Biochemist: How does a nanobody grip a surface that mixes aromatic rings, polar groups and acids? Burying the rings can pay, but any polar group stripped of water needs a new partner. That is the problem at this site on a bacterial SCP orthologue domain-containing protein from Microbispora.

The target sequence is: MYEQYLHGVPEAADTVRRWARTTARQHHPALADECERIIARLVADAVPRTPADGLIKVVIIPSLTGLRIEVGDPGDPVPSGAGSEWAEVSTLAASFGASRTAQGHRAWAELRKPTRAGGDVR

The starting nanobody is: EVQLVESGGGLVQPGGSLRLSCAASDYISGIVTMGWYRQAPGKGREFVAAITYSGITNYADSVKGRFTISRDNSKNTVYLQMNSLRAEDTAVYYCAAGVSPGKPKLYWGQGTQVTVSS

A model of the two together, with the target as the first chain:
Amino acid sequence: MYEQYLHGVPEAADTVRRWARTTARQHHPALADECERIIARLVADAVPRTPADGLIKVVIIPSLTGLRIEVGDPGDPVPSGAGSEWAEVSTLAASFGASRTAQGHRAWAELRKPTRAGGDVR
Amino acid sequence: EVQLVESGGGLVQPGGSLRLSCAASDYISGIVTMGWYRQAPGKGREFVAAITYSGITNYADSVKGRFTISRDNSKNTVYLQMNSLRAEDTAVYYCAAGVSPGKPKLYWGQGTQVTVSS
């Protein structure tokens, strides 16, 4: 499990991209582009909910089958159906969602490695 | 409960350089990020730079290429190297530390004055 705490500023989304790509390459190189794009989108979505003294928590959880991405923020839960912000996530992820937590809001996405790649993926 | 000790502020001419330091108490556990904010007279506090415990850096656009944040892994200390200083960089600079677990939030130092003036 890999985690970072980011300041809730617009620059956070671009900053997390390199970390996410590097982390994904260590476990599932074929998912690095998708991981980078998804985590940046989820962080950008979290920034407006994060107060000036709040932090955004980002987590990458590798597994044998792929990567799980989680982004938490301390803000109020948003209603489901903020769908336009999630269009890229819905295209790239095998599954995704969001929920209320004790600490605020959490968004997540799951990426799966291709099942037919036959050992040529690093 | 978080104790942050800042140093390195002062008066400098435009184009000059300063290096700010901020040390967190050795007994503080759960620091997950450290950074710098600034506040000019009559304005809100604004983000300048941050570095996570693992070394991920983040900069405000107004300081990119001029300021560099770094940390000393052995001392819980963060530094801000400020180059090519301008009059608009004049502010009180606050060290900030993000602490977890629980509800993660920022804690603040007392501030150090940076003045860029001919």

Structural biologist: Nothing here has been made or assayed, so every structure and outcome is a prediction. Numbering runs sequentially along each chain, with no antibody scheme. The site includes the target's strand residues Gln4 to His7 and Leu55, helix residues Glu11, Thr15 and Trp19, and loop residues Val9 and Asp53. Each candidate edits the running best nanobody and is compared with it.

Biochemist: In CDR3, Ser100 hydrogen-bonds to the target's Tyr5 and rests against it. Does Ser100Asp leave predicted binding intact?

Structural biologist: No, it impairs binding in the model. Aspartate keeps both interactions, so the contacts alone don't explain the loss. Partly burying a charge beside an aromatic ring may be the cost.

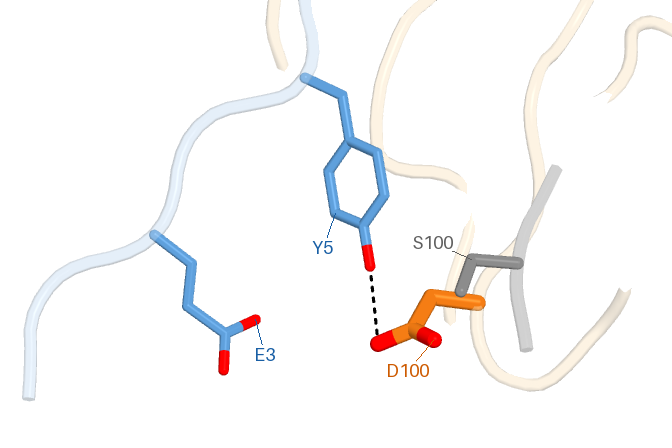
Ser100Asp near the target's Glu3 and Tyr5, with the old side chain gray, the new one orange and target residues blue. Throughout, dashed lines are the polar contacts of just the one model drawn; the description keeps to bonds found in a majority of the models.

Biochemist: Ile56, in CDR2, lies against the target's Gln4 and Trp19. Does Ile56Thr compromise predicted recognition?

Structural biologist: Yes, modelled recognition is compromised, and no reliable pose emerges. Threonine is smaller and more polar, so it probably covers the tryptophan less well.

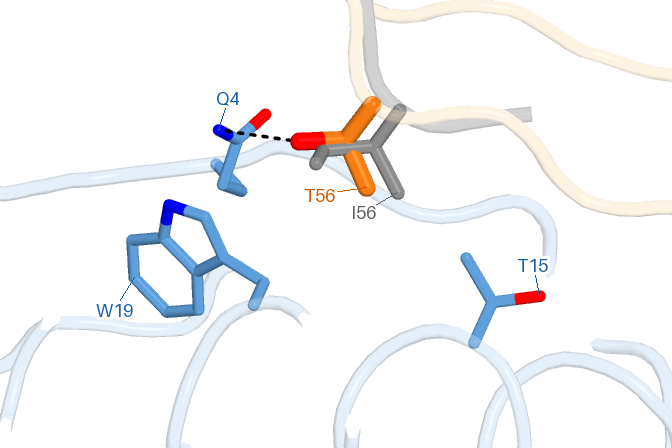
Ile56Thr with the target's Gln4, Thr15 and Trp19.

Biochemist: In CDR3, Pro104 grazes the target's Asp53 and Leu55. Leu106 packs against those two and the target's His7, with a backbone-to-backbone hydrogen bond to Asp53. Any predicted benefit from Pro104Leu plus Leu106Ile?

Structural biologist: No computed benefit, no harm, so the running best stays. Ile106 preserves the old contacts. Leu104 reaches the target's Tyr5, Leu55, Asp73 and Pro74 and forms a backbone hydrogen bond with Leu55, while the binder's Asn58 slips off the target's Glu11. Gains and losses may cancel.

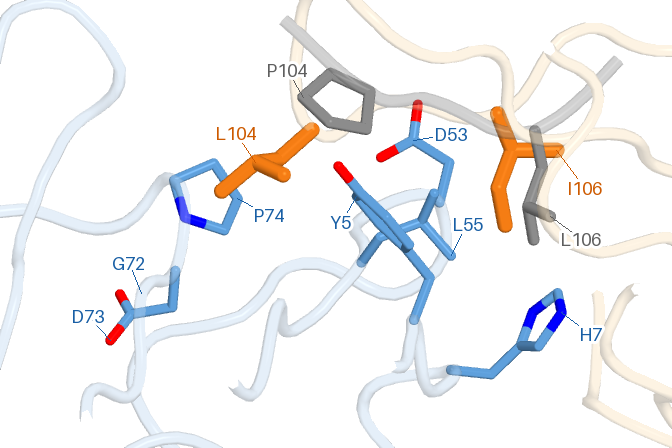
Pro104Leu and Leu106Ile among target residues including Tyr5, His7, Asp53, Leu55 and Pro74.

Biochemist: Gly102, also in CDR3, has no lasting contact with the target. Does Gly102Thr strengthen the modelled hold?

Structural biologist: No, predicted binding gets weaker. Threonine finds no steady partner either. Elsewhere, the binder's Pro104 gains a backbone hydrogen bond to the target's Leu55, and its Trp108 meets the target's Asp53. Those gains don't explain a loss, but the loop may need glycine's flexibility.

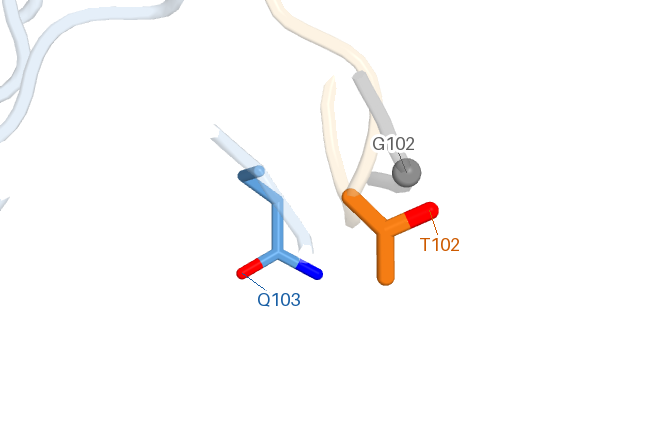
Gly102Thr with the target's Gln103.

Biochemist: Ser100 sits on the target's Tyr5, and Leu106 on its His7, Asp53 and Leu55. Do Ser100Met and Leu106Phe together leave predicted binding intact?

Structural biologist: No, they severely impair it, and the prediction cannot settle on a complex. Both side chains grow, which suggests crowding, though I can't say which is responsible.

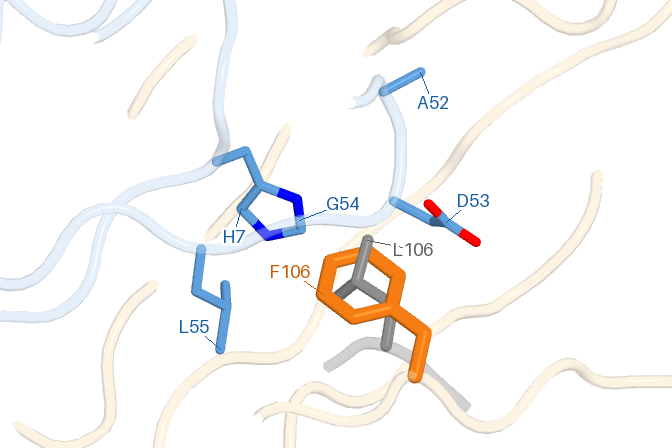
Leu106Phe beside the target's His7 and Ala52 through Leu55.

Biochemist: Val32, in CDR1, also leans on the target's Tyr5. Does Val32Ile compromise predicted recognition?

Structural biologist: Yes, recognition is expected to suffer, and the binder's placement becomes uncertain. The edit adds only one carbon, so the space beside the ring may already be full.

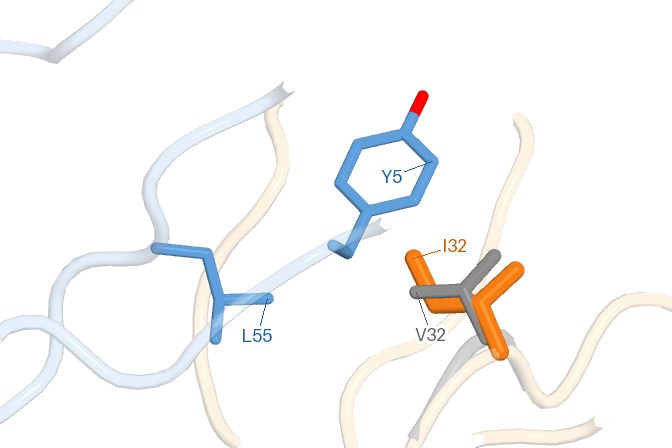
Val32Ile with the target's Tyr5 and Leu55.

Biochemist: Its neighbor Thr33 packs against the target's His7 and hydrogen-bonds to it. Any predicted benefit from Thr33Val?

Structural biologist: None. It's a computed liability, with no dependable pose. Valine has nearly threonine's shape but a methyl in place of the hydroxyl, which points to the hydrogen bond as what matters.

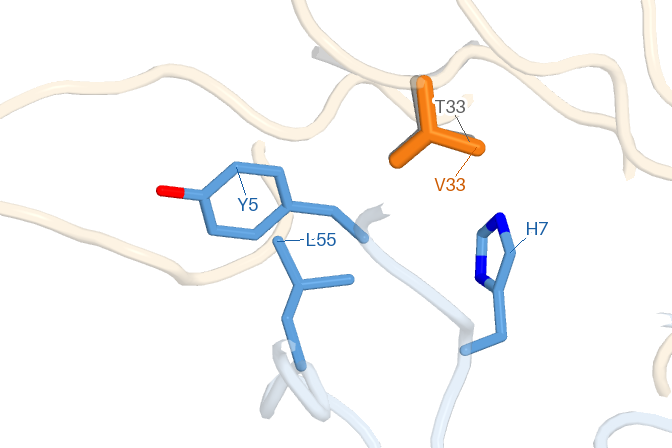
Thr33Val with the target's Tyr5, His7 and Leu55.

Biochemist: Back to Ile56, against the target's Gln4 and Trp19. Does Ile56Leu strengthen the modelled hold?

Structural biologist: Yes, it strengthens predicted binding and becomes the running best. Leucine keeps both contacts and adds the target's Thr15. It is similarly hydrophobic but branches farther from the backbone, which probably fits the space between strand and helix better.

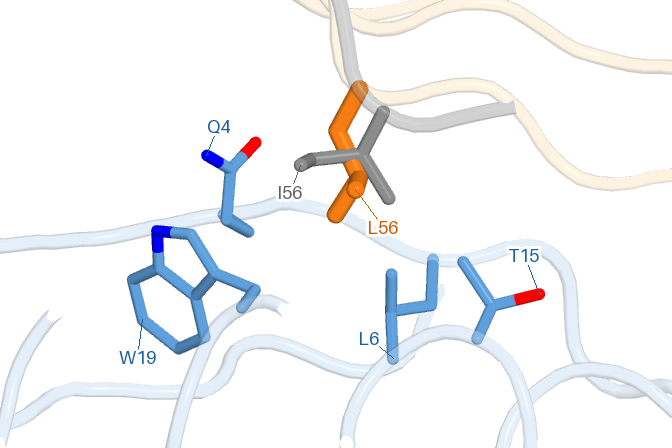
Ile56Leu with the target's Gln4, Leu6, Thr15 and Trp19.

Biochemist: In that design, Thr33 hydrogen-bonds to the target's His7 and also touches its Leu55, while CDR3's Lys105 lies against the target's Asp53. Do Thr33Ile and Lys105Tyr together leave predicted binding intact?

Structural biologist: No, modelled binding is badly impaired, and no convincing arrangement appears. The pair removes both a hydroxyl beside histidine and a positive charge beside aspartate. Either loss could matter.

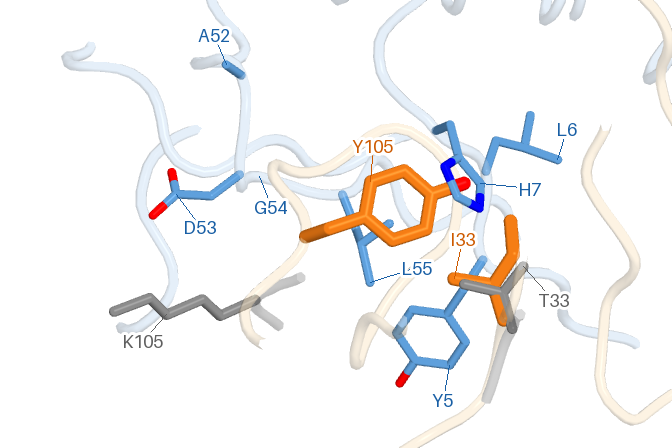
Thr33Ile and Lys105Tyr laid onto the earlier design's pose, near target residues including His7, Asp53 and Leu55.

Biochemist: Asn58, in CDR2, contacts the target's Glu11 and Thr15 and hydrogen-bonds to that threonine. Does Asn58Asp compromise predicted recognition?

Structural biologist: Yes, heavily, and the model offers no trustworthy pose. The shape hardly changes, but an amide that can donate hydrogen bonds becomes a negative carboxylate. Repulsion from Glu11 is a likely cause.

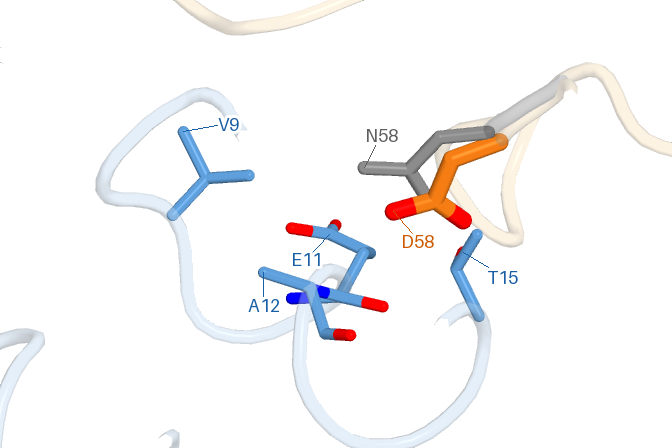
Asn58Asp laid onto the earlier design's pose, with the target's Val9, Glu11, Ala12 and Thr15.

Biochemist: Gly98, in CDR3, only brushes the target's Leu55. Any predicted benefit from Gly98Asn?

Structural biologist: None. It's a large liability in the prediction, and the docking becomes unclear. There may be no room for asparagine, or the backbone may need a conformation that favors glycine.

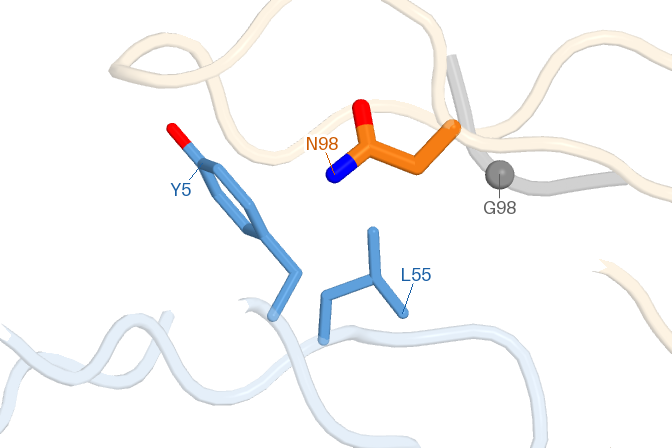
Gly98Asn with the target's Tyr5 and Leu55.

Biochemist: CDR2's Tyr59 makes glancing contact with the target's Glu11, and Leu106 still meets its His7, Asp53 and Leu55. Do Tyr59Pro and Leu106Ser together strengthen the modelled hold?

Structural biologist: No, predicted binding gets much weaker, with no well-defined complex. Proline could distort the binder's strand, and serine gives up leucine's hydrophobic bulk. This candidate cannot separate those effects.

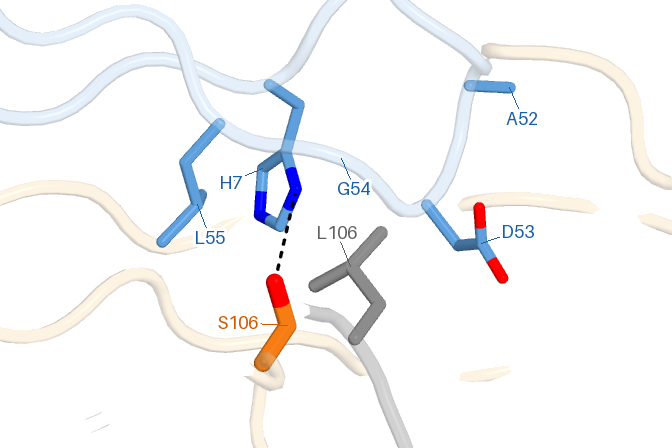
Leu106Ser beside the target's His7 and Ala52 through Leu55.

Biochemist: Pro101, in CDR3, makes no persistent target contact. Does Pro101Leu leave predicted binding intact?

Structural biologist: Yes, and it improves it in the model, giving a new running best. Leucine has no steady contact either, and the binder's Thr33 loses touch with the target's Leu55, so the contacts don't account for the gain. Removing proline's constraint might let the loop settle more comfortably.

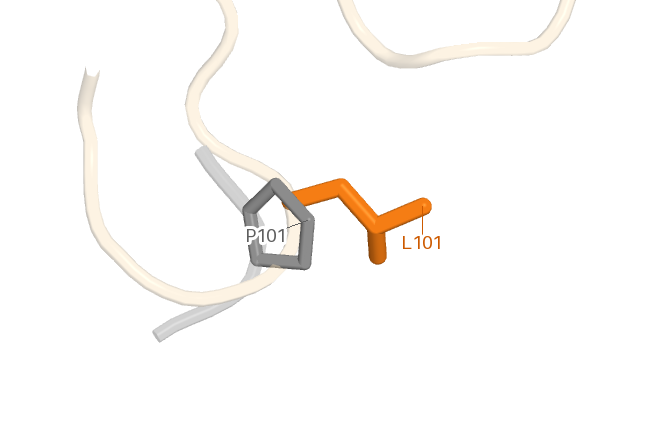
Pro101Leu, with no target residue close enough to be drawn.

Biochemist: Lys105 now packs against the target's Asp53 and forms a salt bridge with it. Does Lys105Tyr alone compromise predicted recognition?

Structural biologist: Yes, computed recognition is severely compromised, and the pose is left in doubt. Tyrosine cannot replace the charge pairing, which is the likely reason. This edit could also be enough to explain the earlier result with Thr33Ile.

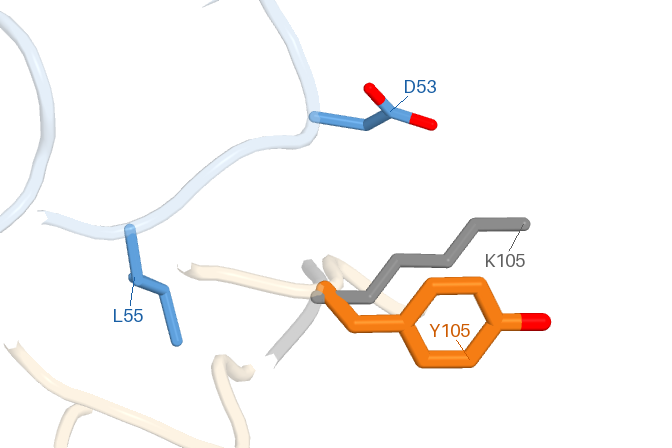
Lys105Tyr laid onto the earlier design's pose, with the target's Asp53 and Leu55.

Biochemist: Asn58 still meets the target's Glu11 and Thr15, while Ser100 now touches its Tyr5 without a hydrogen bond. Any predicted benefit from Asn58Ser plus Ser100Thr?

Structural biologist: Yes, a predicted benefit, and both edits enter the running best. Ser58 keeps the packing and hydrogen bond with Thr15 but no longer touches Glu11. Thr100 stays against Tyr5. A compact neutral group may suit the helix, and an extra methyl may suit the ring, but neither edit can be credited alone.

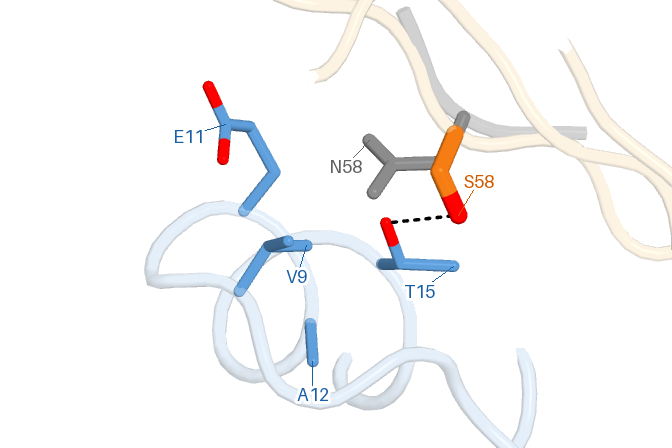
Asn58Ser with the target's Val9, Glu11, Ala12 and Thr15.

Biochemist: Tyr53, in the binder's CDR2, has no stable contact with the target. Does Tyr53Phe strengthen the modelled hold?

Structural biologist: No, predicted binding stays roughly where it was, and the edit is not kept. Phenylalanine also stays clear of the target, so the hydroxyl seems to matter little.

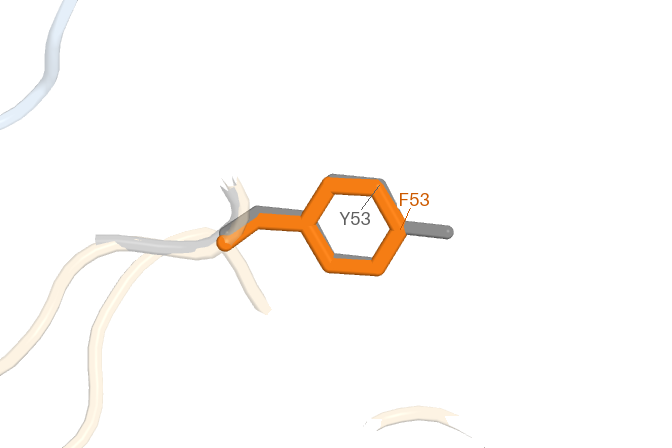
Tyr53Phe, with no target residue near enough to be drawn.

Biochemist: Which design comes out best overall?

Structural biologist: The one carrying Ile56Leu, Asn58Ser, Ser100Thr and Pro101Leu. It is predicted to bind far better than the start, and its interface is modelled with confidence.

Its sequence is: EVQLVESGGGLVQPGGSLRLSCAASDYISGIVTMGWYRQAPGKGREFVAAITYSGLTSYADSVKGRFTISRDNSKNTVYLQMNSLRAEDTAVYYCAAGVTLGKPKLYWGQGTQVTVSS

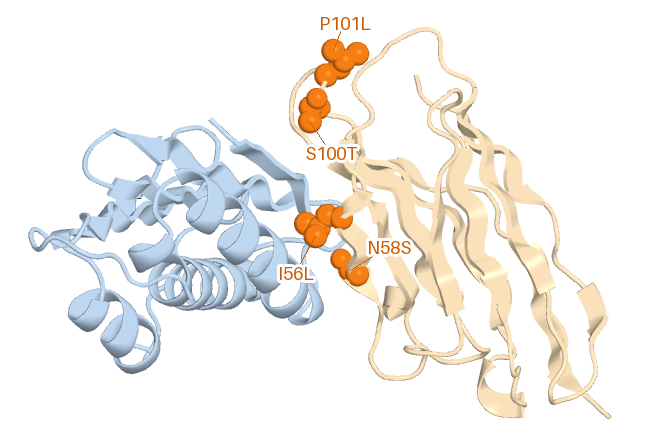
The whole final complex, with the target pale blue, the binder pale orange and the side chains that differ from the start as orange spheres.

Biochemist: So what does this target want from a binder?

Structural biologist: The predictions favor a close fit along the target's strand, with polar partners in the right places. Its His7 takes hydrogen bonds from the binder's Thr33 and framework Tyr37, with packing from Ala50 and Leu106. Its Gln4 takes hydrogen bonds from Thr52 and Ser54, and its Tyr5 is covered by the compact Val32, Thr100 and Pro104.

Toward the target's helix, the favored binder residues are leucine at 56, against Thr15 and Trp19, and a neutral hydrogen-bonding side chain at 58. Framework Phe47 covers the target's Val9 and Glu11. Near the target's Asp53 and Leu55, the models favor lysine at 105 and a medium-sized aliphatic residue at 106, whose backbone bonds to Asp53. Leucine is preferred to proline at 101, for reasons that remain unclear.

The predictions argue against negative charge at binder positions 58 and 100, extra bulk at 32, a smaller polar residue at 56, and giving up the hydroxyl at 33 or the positive charge at 105. They also favor keeping Gly98 and Gly102, even though those residues hardly meet the target.